A binder at this site on a STAS/SEC14 domain-containing protein from Gammaproteobacteria faces a mixed chemical problem. The helices carry glutamates, which are costly to bury without a partner, beside nonpolar side chains that favor being covered, while the neighboring loops expose backbone groups.

Target sequence: MPTVQIKAQLSFDELQNVVKQFNSSDLERFALFVYQIHAQRKAPSLPRRESELVMKINQKLPSEIQVAYDNLIAKRQTETLNSKECQELLDFTEKVEQFEAKRIEAMTELGGLRQISLTQLMNDLGIKSPAYV

Starting antibody Fv: VH: DVQLQESGPSLVKPSQTLSLTCSVTGDAKKIPRFSWIRKFPGNRLEYMGYVRRTGGANYNPSLKSRISITRDTSKNQYYLDLNSVTTEDTATYYCANLRRNYWGQGTLVTVSA VL: DIVLTQSPATLSVTPGNSVSLSCRASQSVSAFFHWYQQKSHESPRLLIKAADSRYSGIPSRFSGSGSGTDFTLSINSVETEDFGMYFCQQFDTSPTTFGGGTKLEIK

Modelled complex:
Amino acid sequence: MPTVQIKAQLSFDELQNVVKQFNSSDLERFALFVYQIHAQRKAPSLPRRESELVMKINQKLPSEIQVAYDNLIAKRQTETLNSKECQELLDFTEKVEQFEAKRIEAMTELGGLRQISLTQLMNDLGIKSPAYV
Amino acid sequence: DVQLQESGPSLVKPSQTLSLTCSVTGDAKKIPRFSWIRKFPGNRLEYMGYVRRTGGANYNPSLKSRISITRDTSKNQYYLDLNSVTTEDTATYYCANLRRNYWGQGTLVTVSA
Amino acid sequence: DIVLTQSPATLSVTPGNSVSLSCRASQSVSAFFHWYQQKSHESPRLLIKAADSRYSGIPSRFSGSGSGTDFTLSINSVETEDFGMYFCQQFDTSPTTFGGGTKLEIK
């Protein structure tokens, strides 16, 4: 028996009408197939914890802090900072280091889940150590 | 709370390599880098260099040809290797994080034939 | 390297009196400058960060001042636990360097 392949778009209602025409055997097979697809889509494709860790790793330093930090770093390279500016830079450096520490914690946990080293995980994600004092 | 502990030989012969370990306990995940500082007889302090938890190192230029600072993050250990030692390398060696004010107790290393 | 020159090398004081310790840098280090105390058989203890800010838990009798090249650590009403070595440190220019120290001893 020859077969011909046809490509068509069906609305959901049209598909329902086609399914109503199935005999009992085909309807039962289709129901099991639909149920299998539904179950596969409800199963997580990525463990929830790994997804949470990837989101933490990809978080960026708030732009206000990054801009203020970069401005003081640039000024330090061309001028003598006064005591207040030195204290401000040290305070921003602390915030940057705390942010990076949280990021390192997340990477370490993810590496443990994937059974790879921190160095290998950083390479896999394209992450480099931040530059700071 | 973070604690640093130096370990290694207390006596090394000239021309050998001095190898020390810094073992870190407590909440070390928040410490991004670890430094080595030494104190000579006569109380002179010298900053030797550091290594980041992520692998990068930076060395005092006066030691750059002889020094290596490495790490093993799975063990929370940080290592100092100083090659071709002489009696002038006799000192108390500290591991530290200067920004967070964490210091080990120090270990005296004597270089003597 | 930036040279830090501490003076005096030794300072004898009767408890209750006040003292000042000096540290001079060979070039400006802005306020990227710390003071440490080290007692016998102990690790260094941070006293003053960024030239003038007391570290957490440091008594108010300790104060720091200066910026650029000239720095001073002041101790009002010295107590018996204050005797020991005092070091300055700069961290403006790599490599970080330390002063030669001032020994504070009982008169």

All structures and binding outcomes here are computed, and none is measured. Numbering is sequential along each chain. Binder residues are marked heavy or light, and all others are the target's. The reference is the best design so far, initially the starting Fv.

## Design 1

Grafting light F33L/D92N onto the reference is predicted to improve its grip greatly. In CDR-L3, light Asn92 keeps the backbone hydrogen bond to Arg76 but trades the salt bridge for packing. Position 33 of the light chain has no steady contact either way. Heavy Arg52 gains a salt bridge to Glu100 and packing on Pro130, so the benefit may be indirect. Both replacements carry forward.

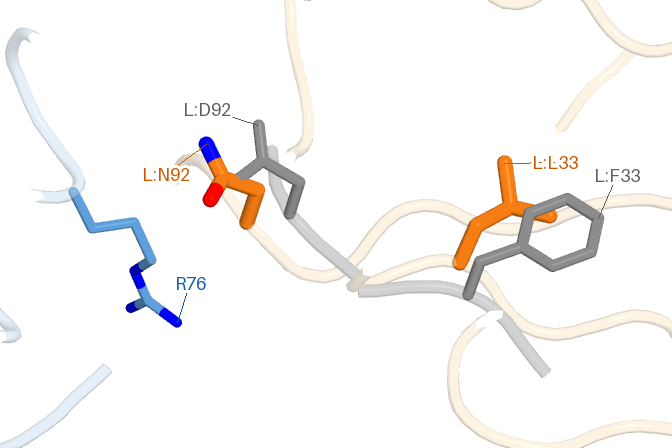
Light F33L/D92N near Arg76, with old side chains gray, new ones orange and target residues blue. The close-ups each come from a single predicted structure, whose polar contacts are dashed; some don't hold up in repeat predictions, and the text doesn't count them.

## Design 2

The predicted effect of heavy R99Y with light A50H is strongly detrimental. In the reference, heavy Arg99 of CDR-H3 forms salt bridges with Glu94 and Glu97, while light Ala50 grazes Leu90. Lost charge pairing or crowding could be responsible, but the variant has no reliable pose from which to judge.

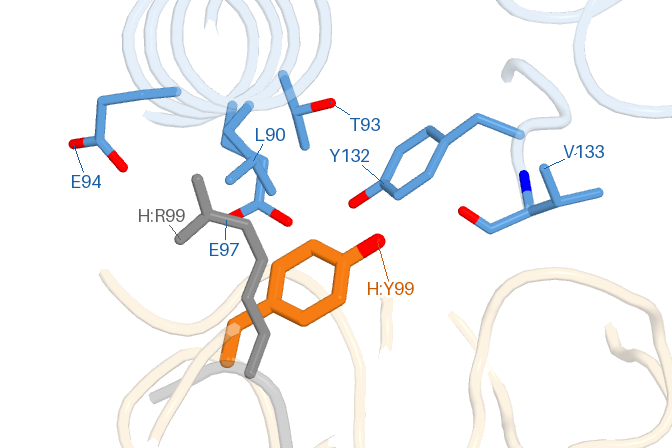
Heavy R99Y laid onto the earlier pose, near Thr93, Glu94 and Glu97.

## Design 3

Once heavy R52Q/R99Y is introduced, the Fv is expected to bind much more weakly. Heavy Tyr99 packs on the acidic helix and hydrogen-bonds to Glu94, but cannot offset its charge. In CDR-H2, heavy Gln52 gives up the Glu100 salt bridge and bonds to the Pro130 backbone. Heavy Arg100 also loses Glu97, so depleted charge pairing is a plausible cause.

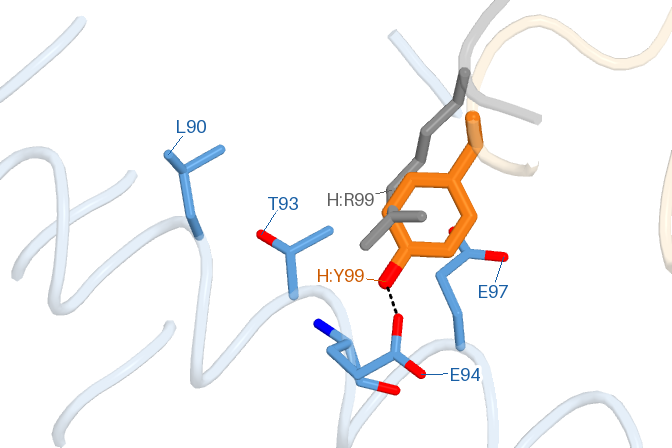
Heavy R99Y beside Leu90, Thr93, Glu94 and Glu97.

## Design 4

The heavy Y50F/R53K variant's modelled engagement fades sharply. Heavy Phe50 lacks the hydroxyl that bonded to the Tyr132 backbone and holds no steady contact. Heavy Lys53 packs on Ile104, which the arginine only brushed, but heavy Arg52 loses Glu100 and Pro130. These conservative replacements may loosen CDR-H2 from the target's C-terminal tail.

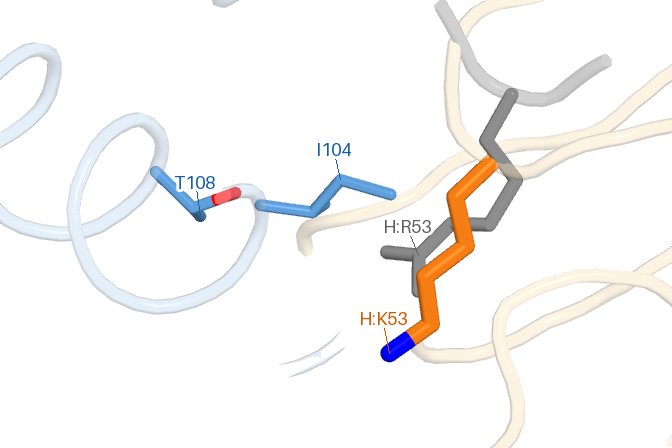
Heavy R53K beside Ile104 and Thr108.

## Design 5

In predicted binding, heavy T54S/R100L underperforms the reference. Heavy Ser54 preserves the threonine's contacts with Ile104, Met122 and Ser129. Heavy Leu100 forfeits salt bridges to Glu94 and Glu97, and neighboring heavy Arg99 loses its own to Glu94. The missing charge is the likelier cause, though it is not isolated.

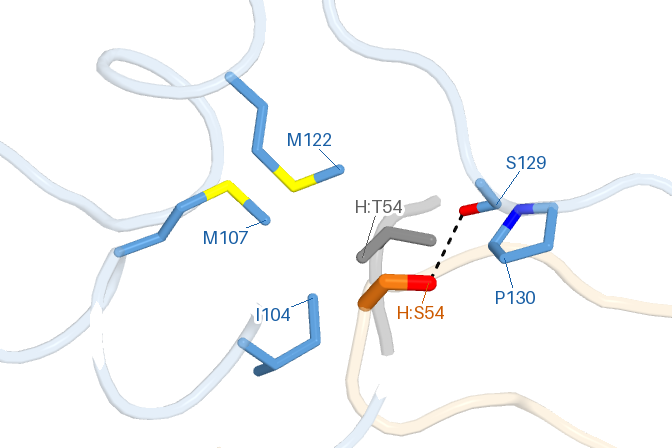
Heavy T54S among Ile104, Met122 and Ser129.

## Design 6

Adding light A31I/N92F loosens the computed grip. Light Ile31 leaves Cys86 for Leu81, Asn82 and Ser83, while light Phe92 keeps its hold on Arg76 and reaches Glu79. The pose shifts, and heavy Arg52 loses Glu100 and Pro130. Extra bulk on the light side may displace the heavy chain.

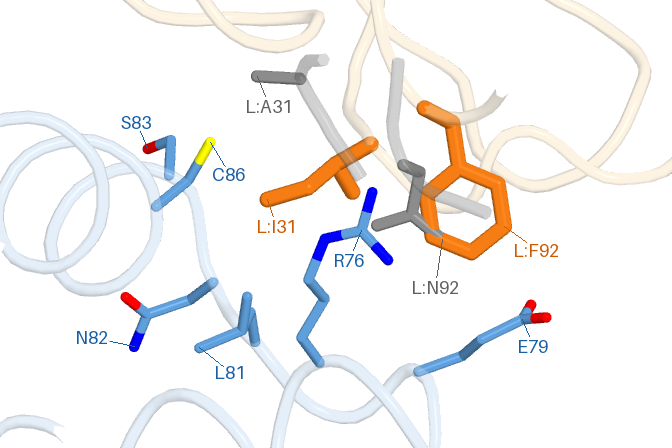
Light A31I/N92F near Arg76, Glu79, Leu81 and Cys86.

## Design 7

For heavy P32T/R52Q, the expected effect on affinity is beneficial. In CDR-H1, heavy Pro32 only packed on Glu97. The threonine hydrogen-bonds to it and packs on Glu100, Ala101 and Ile104, suiting a patch that is part polar and part nonpolar. Heavy Gln52 surrenders the Glu100 salt bridge, which evidently is dispensable here, pointing suspicion in design 3 toward heavy Tyr99. The pair joins the reference.

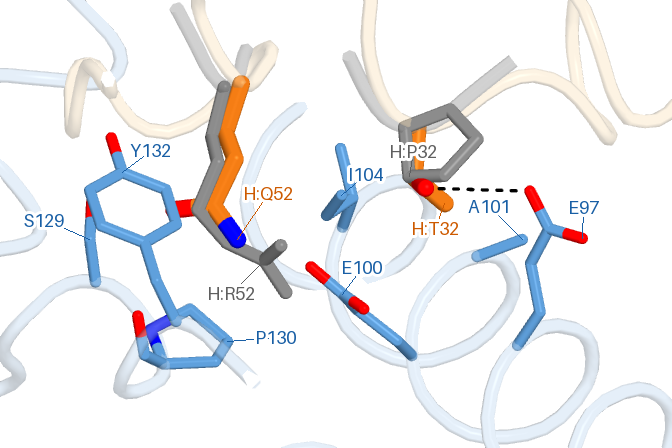
Heavy P32T/R52Q near Glu97, Glu100, Ile104 and Pro130.

## Design 8

With heavy T54V/G56V, the Fv becomes a far weaker binder in the model. Both positions lose their hydrogen bonds to Ser129, the pose moves, and heavy Thr32 leaves Glu100 and Ala101. Valine lacks threonine's hydroxyl and may not tolerate the backbone shape that glycine allows, so either replacement could unseat CDR-H2.

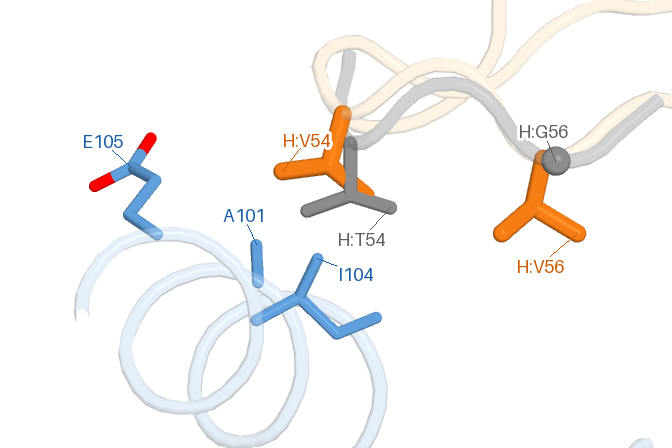
Heavy T54V/G56V near Ala101, Ile104 and Glu105, with the old binder laid onto the new pose.

## Design 9

The heavy K29E/R99Q variant's predicted engagement declines. Heavy Lys29 packed on Glu105, whereas the glutamate hardly reaches it and brings a like charge. Heavy Gln99 loses both salt bridges and only skims Glu97. Each replacement makes the binder less positive opposite an acidic surface, which probably explains the result.

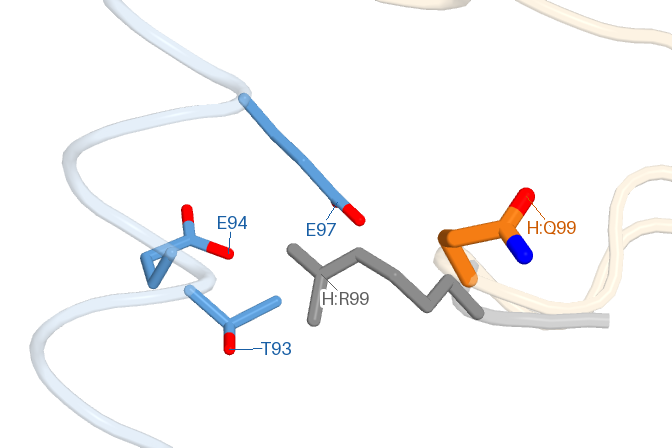
Heavy R99Q beside Thr93, Glu94 and Glu97.

## Design 10

Computed binding for light F32W/A50Q falls far short of the reference. Light Phe32 sits among Arg76, Leu81, Cys86, Leu89 and Leu90, and the larger tryptophan loses Leu81. Light Gln50 presses a polar side chain onto Leu90, while light Ala31 loses Cys86 and light Asn92 its packing on Arg76. This largely nonpolar pocket may be overfilled.

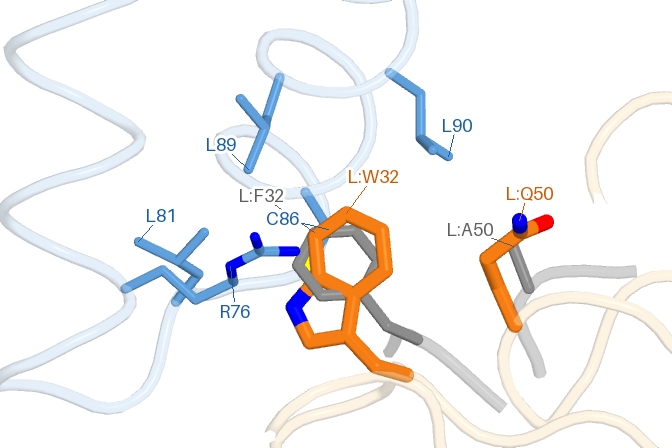
Light F32W/A50Q around Arg76, Leu81, Cys86, Leu89 and Leu90.

## Design 11

Placing heavy A57V/R99L on the reference weakens its predicted hold. Heavy Leu99 still packs on Thr93 and Glu97 but forms no salt bridges, and heavy position 57 has no steady contact before or after. Packing alone seems a poor substitute for the arginine's charge.

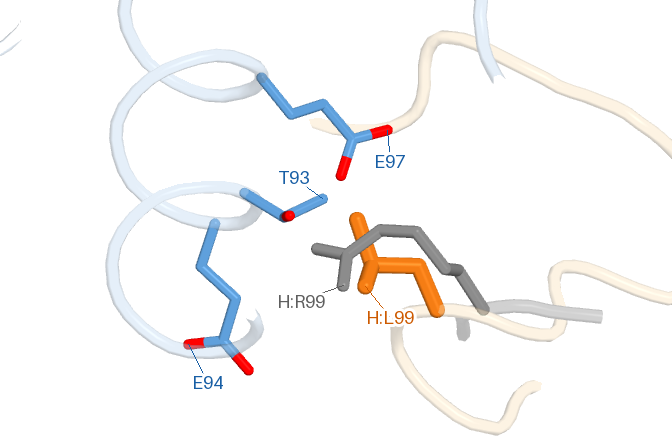
Heavy R99L against Thr93, Glu94 and Glu97.

## Design 12

The modelled effect of heavy T54D with light S28G is detrimental. Heavy Asp54 keeps the packing and a hydrogen bond to Ser129, but loses the backbone bond and sets a charge beside nonpolar Ile104 and Met122. Light Gly28 loses the serine's hydrogen bond to Thr80. Either could account for the decline.

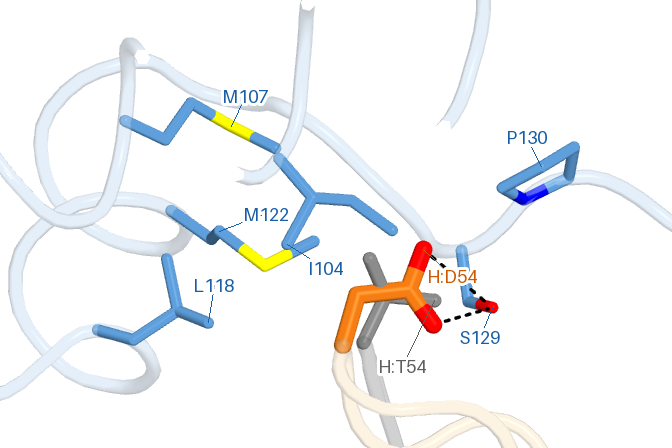
Heavy T54D among Ile104, Leu118, Met122 and Ser129.

## Design 13

Once heavy Q52I/R53I is in place, weaker binding is expected. Heavy Ile52 packs on Pro130, which the glutamine scarcely met. Heavy Ile53 retains Ile104 but loses the arginine's salt bridge to Glu105, and heavy Lys29 also leaves that glutamate. The added nonpolar contact apparently does not repay these losses.

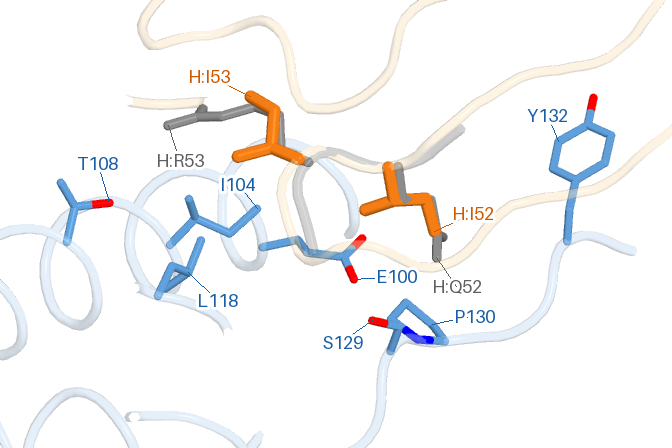
Heavy Q52I/R53I near Glu100, Ile104, Pro130 and Tyr132.

## Design 14

With heavy Y50P and light P95L, predicted engagement intensifies. Heavy Pro50 packs on Tyr132 as the tyrosine did, and light position 95 remains without steady contact. Heavy Arg33 now packs on Tyr132 too, and heavy Gln52 gains hydrogen bonds to Ser129 and Tyr132. The smaller proline may let the tail settle closer, though light Leu95 could contribute indirectly. Unlike heavy Phe50 in design 4, it loses the hydroxyl yet keeps contact. Both replacements are retained.

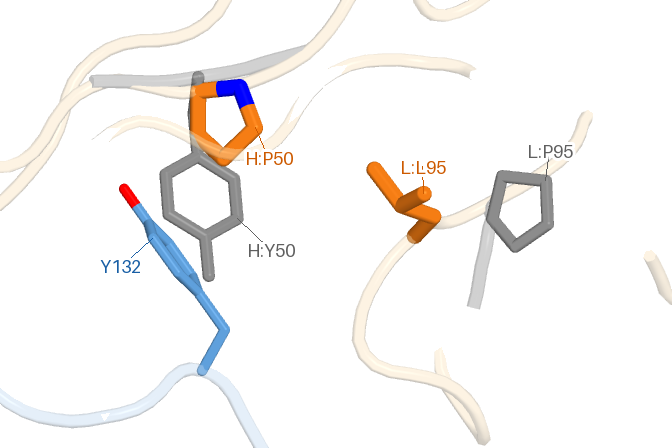
Heavy Y50P and light P95L, shown with Tyr132.

## What the target asks of a binder

Design 14 is the best overall, with a confidently modelled interface and predicted binding far stronger than the start. It combines heavy P32T/Y50P/R52Q with light F33L/D92N/P95L.

Final sequence: VH: DVQLQESGPSLVKPSQTLSLTCSVTGDAKKITRFSWIRKFPGNRLEYMGPVQRTGGANYNPSLKSRISITRDTSKNQYYLDLNSVTTEDTATYYCANLRRNYWGQGTLVTVSA VL: DIVLTQSPATLSVTPGNSVSLSCRASQSVSAFLHWYQQKSHESPRLLIKAADSRYSGIPSRFSGSGSGTDFTLSINSVETEDFGMYFCQQFNTSLTTFGGGTKLEIK

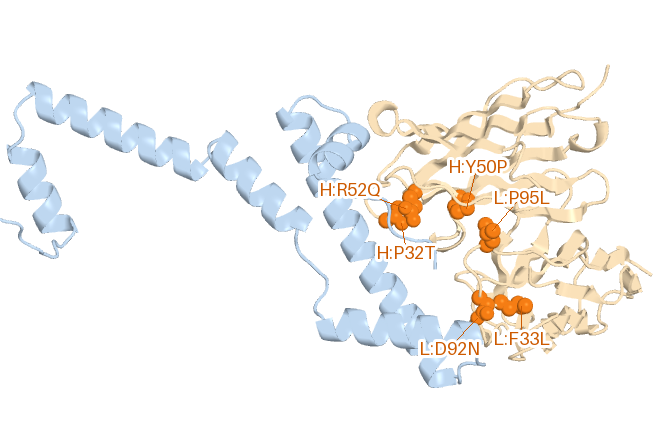
The final complex, with the target pale blue, the binder pale orange and side chains that differ from the start as orange spheres.

Because replacements came in pairs, preferences at single positions are inferences. Along the acidic helix, the predictions favor arginines at heavy 99 and 100 for Glu94 and Glu97, and at heavy 53 for Ile104 and Glu105. A small hydroxyl-bearing residue at heavy 32 can both bond and pack there.

At the tail, they favor heavy Gln52, Thr54 and Gly56 for hydrogen bonding around Ser129, with compact packing from heavy Pro50 on Tyr132. On the light side, they favor Phe32 in the pocket formed by Leu81, Cys86, Leu89 and Leu90, with light Asn92 bonding through its backbone to Arg76.

The changes to avoid are neutralizing the CDR-H3 arginines, adding acids near Glu105 or the Ile104–Met122 patch, sacrificing the Ser129 hydrogen bonds, and enlarging the side chains around the light-chain pocket.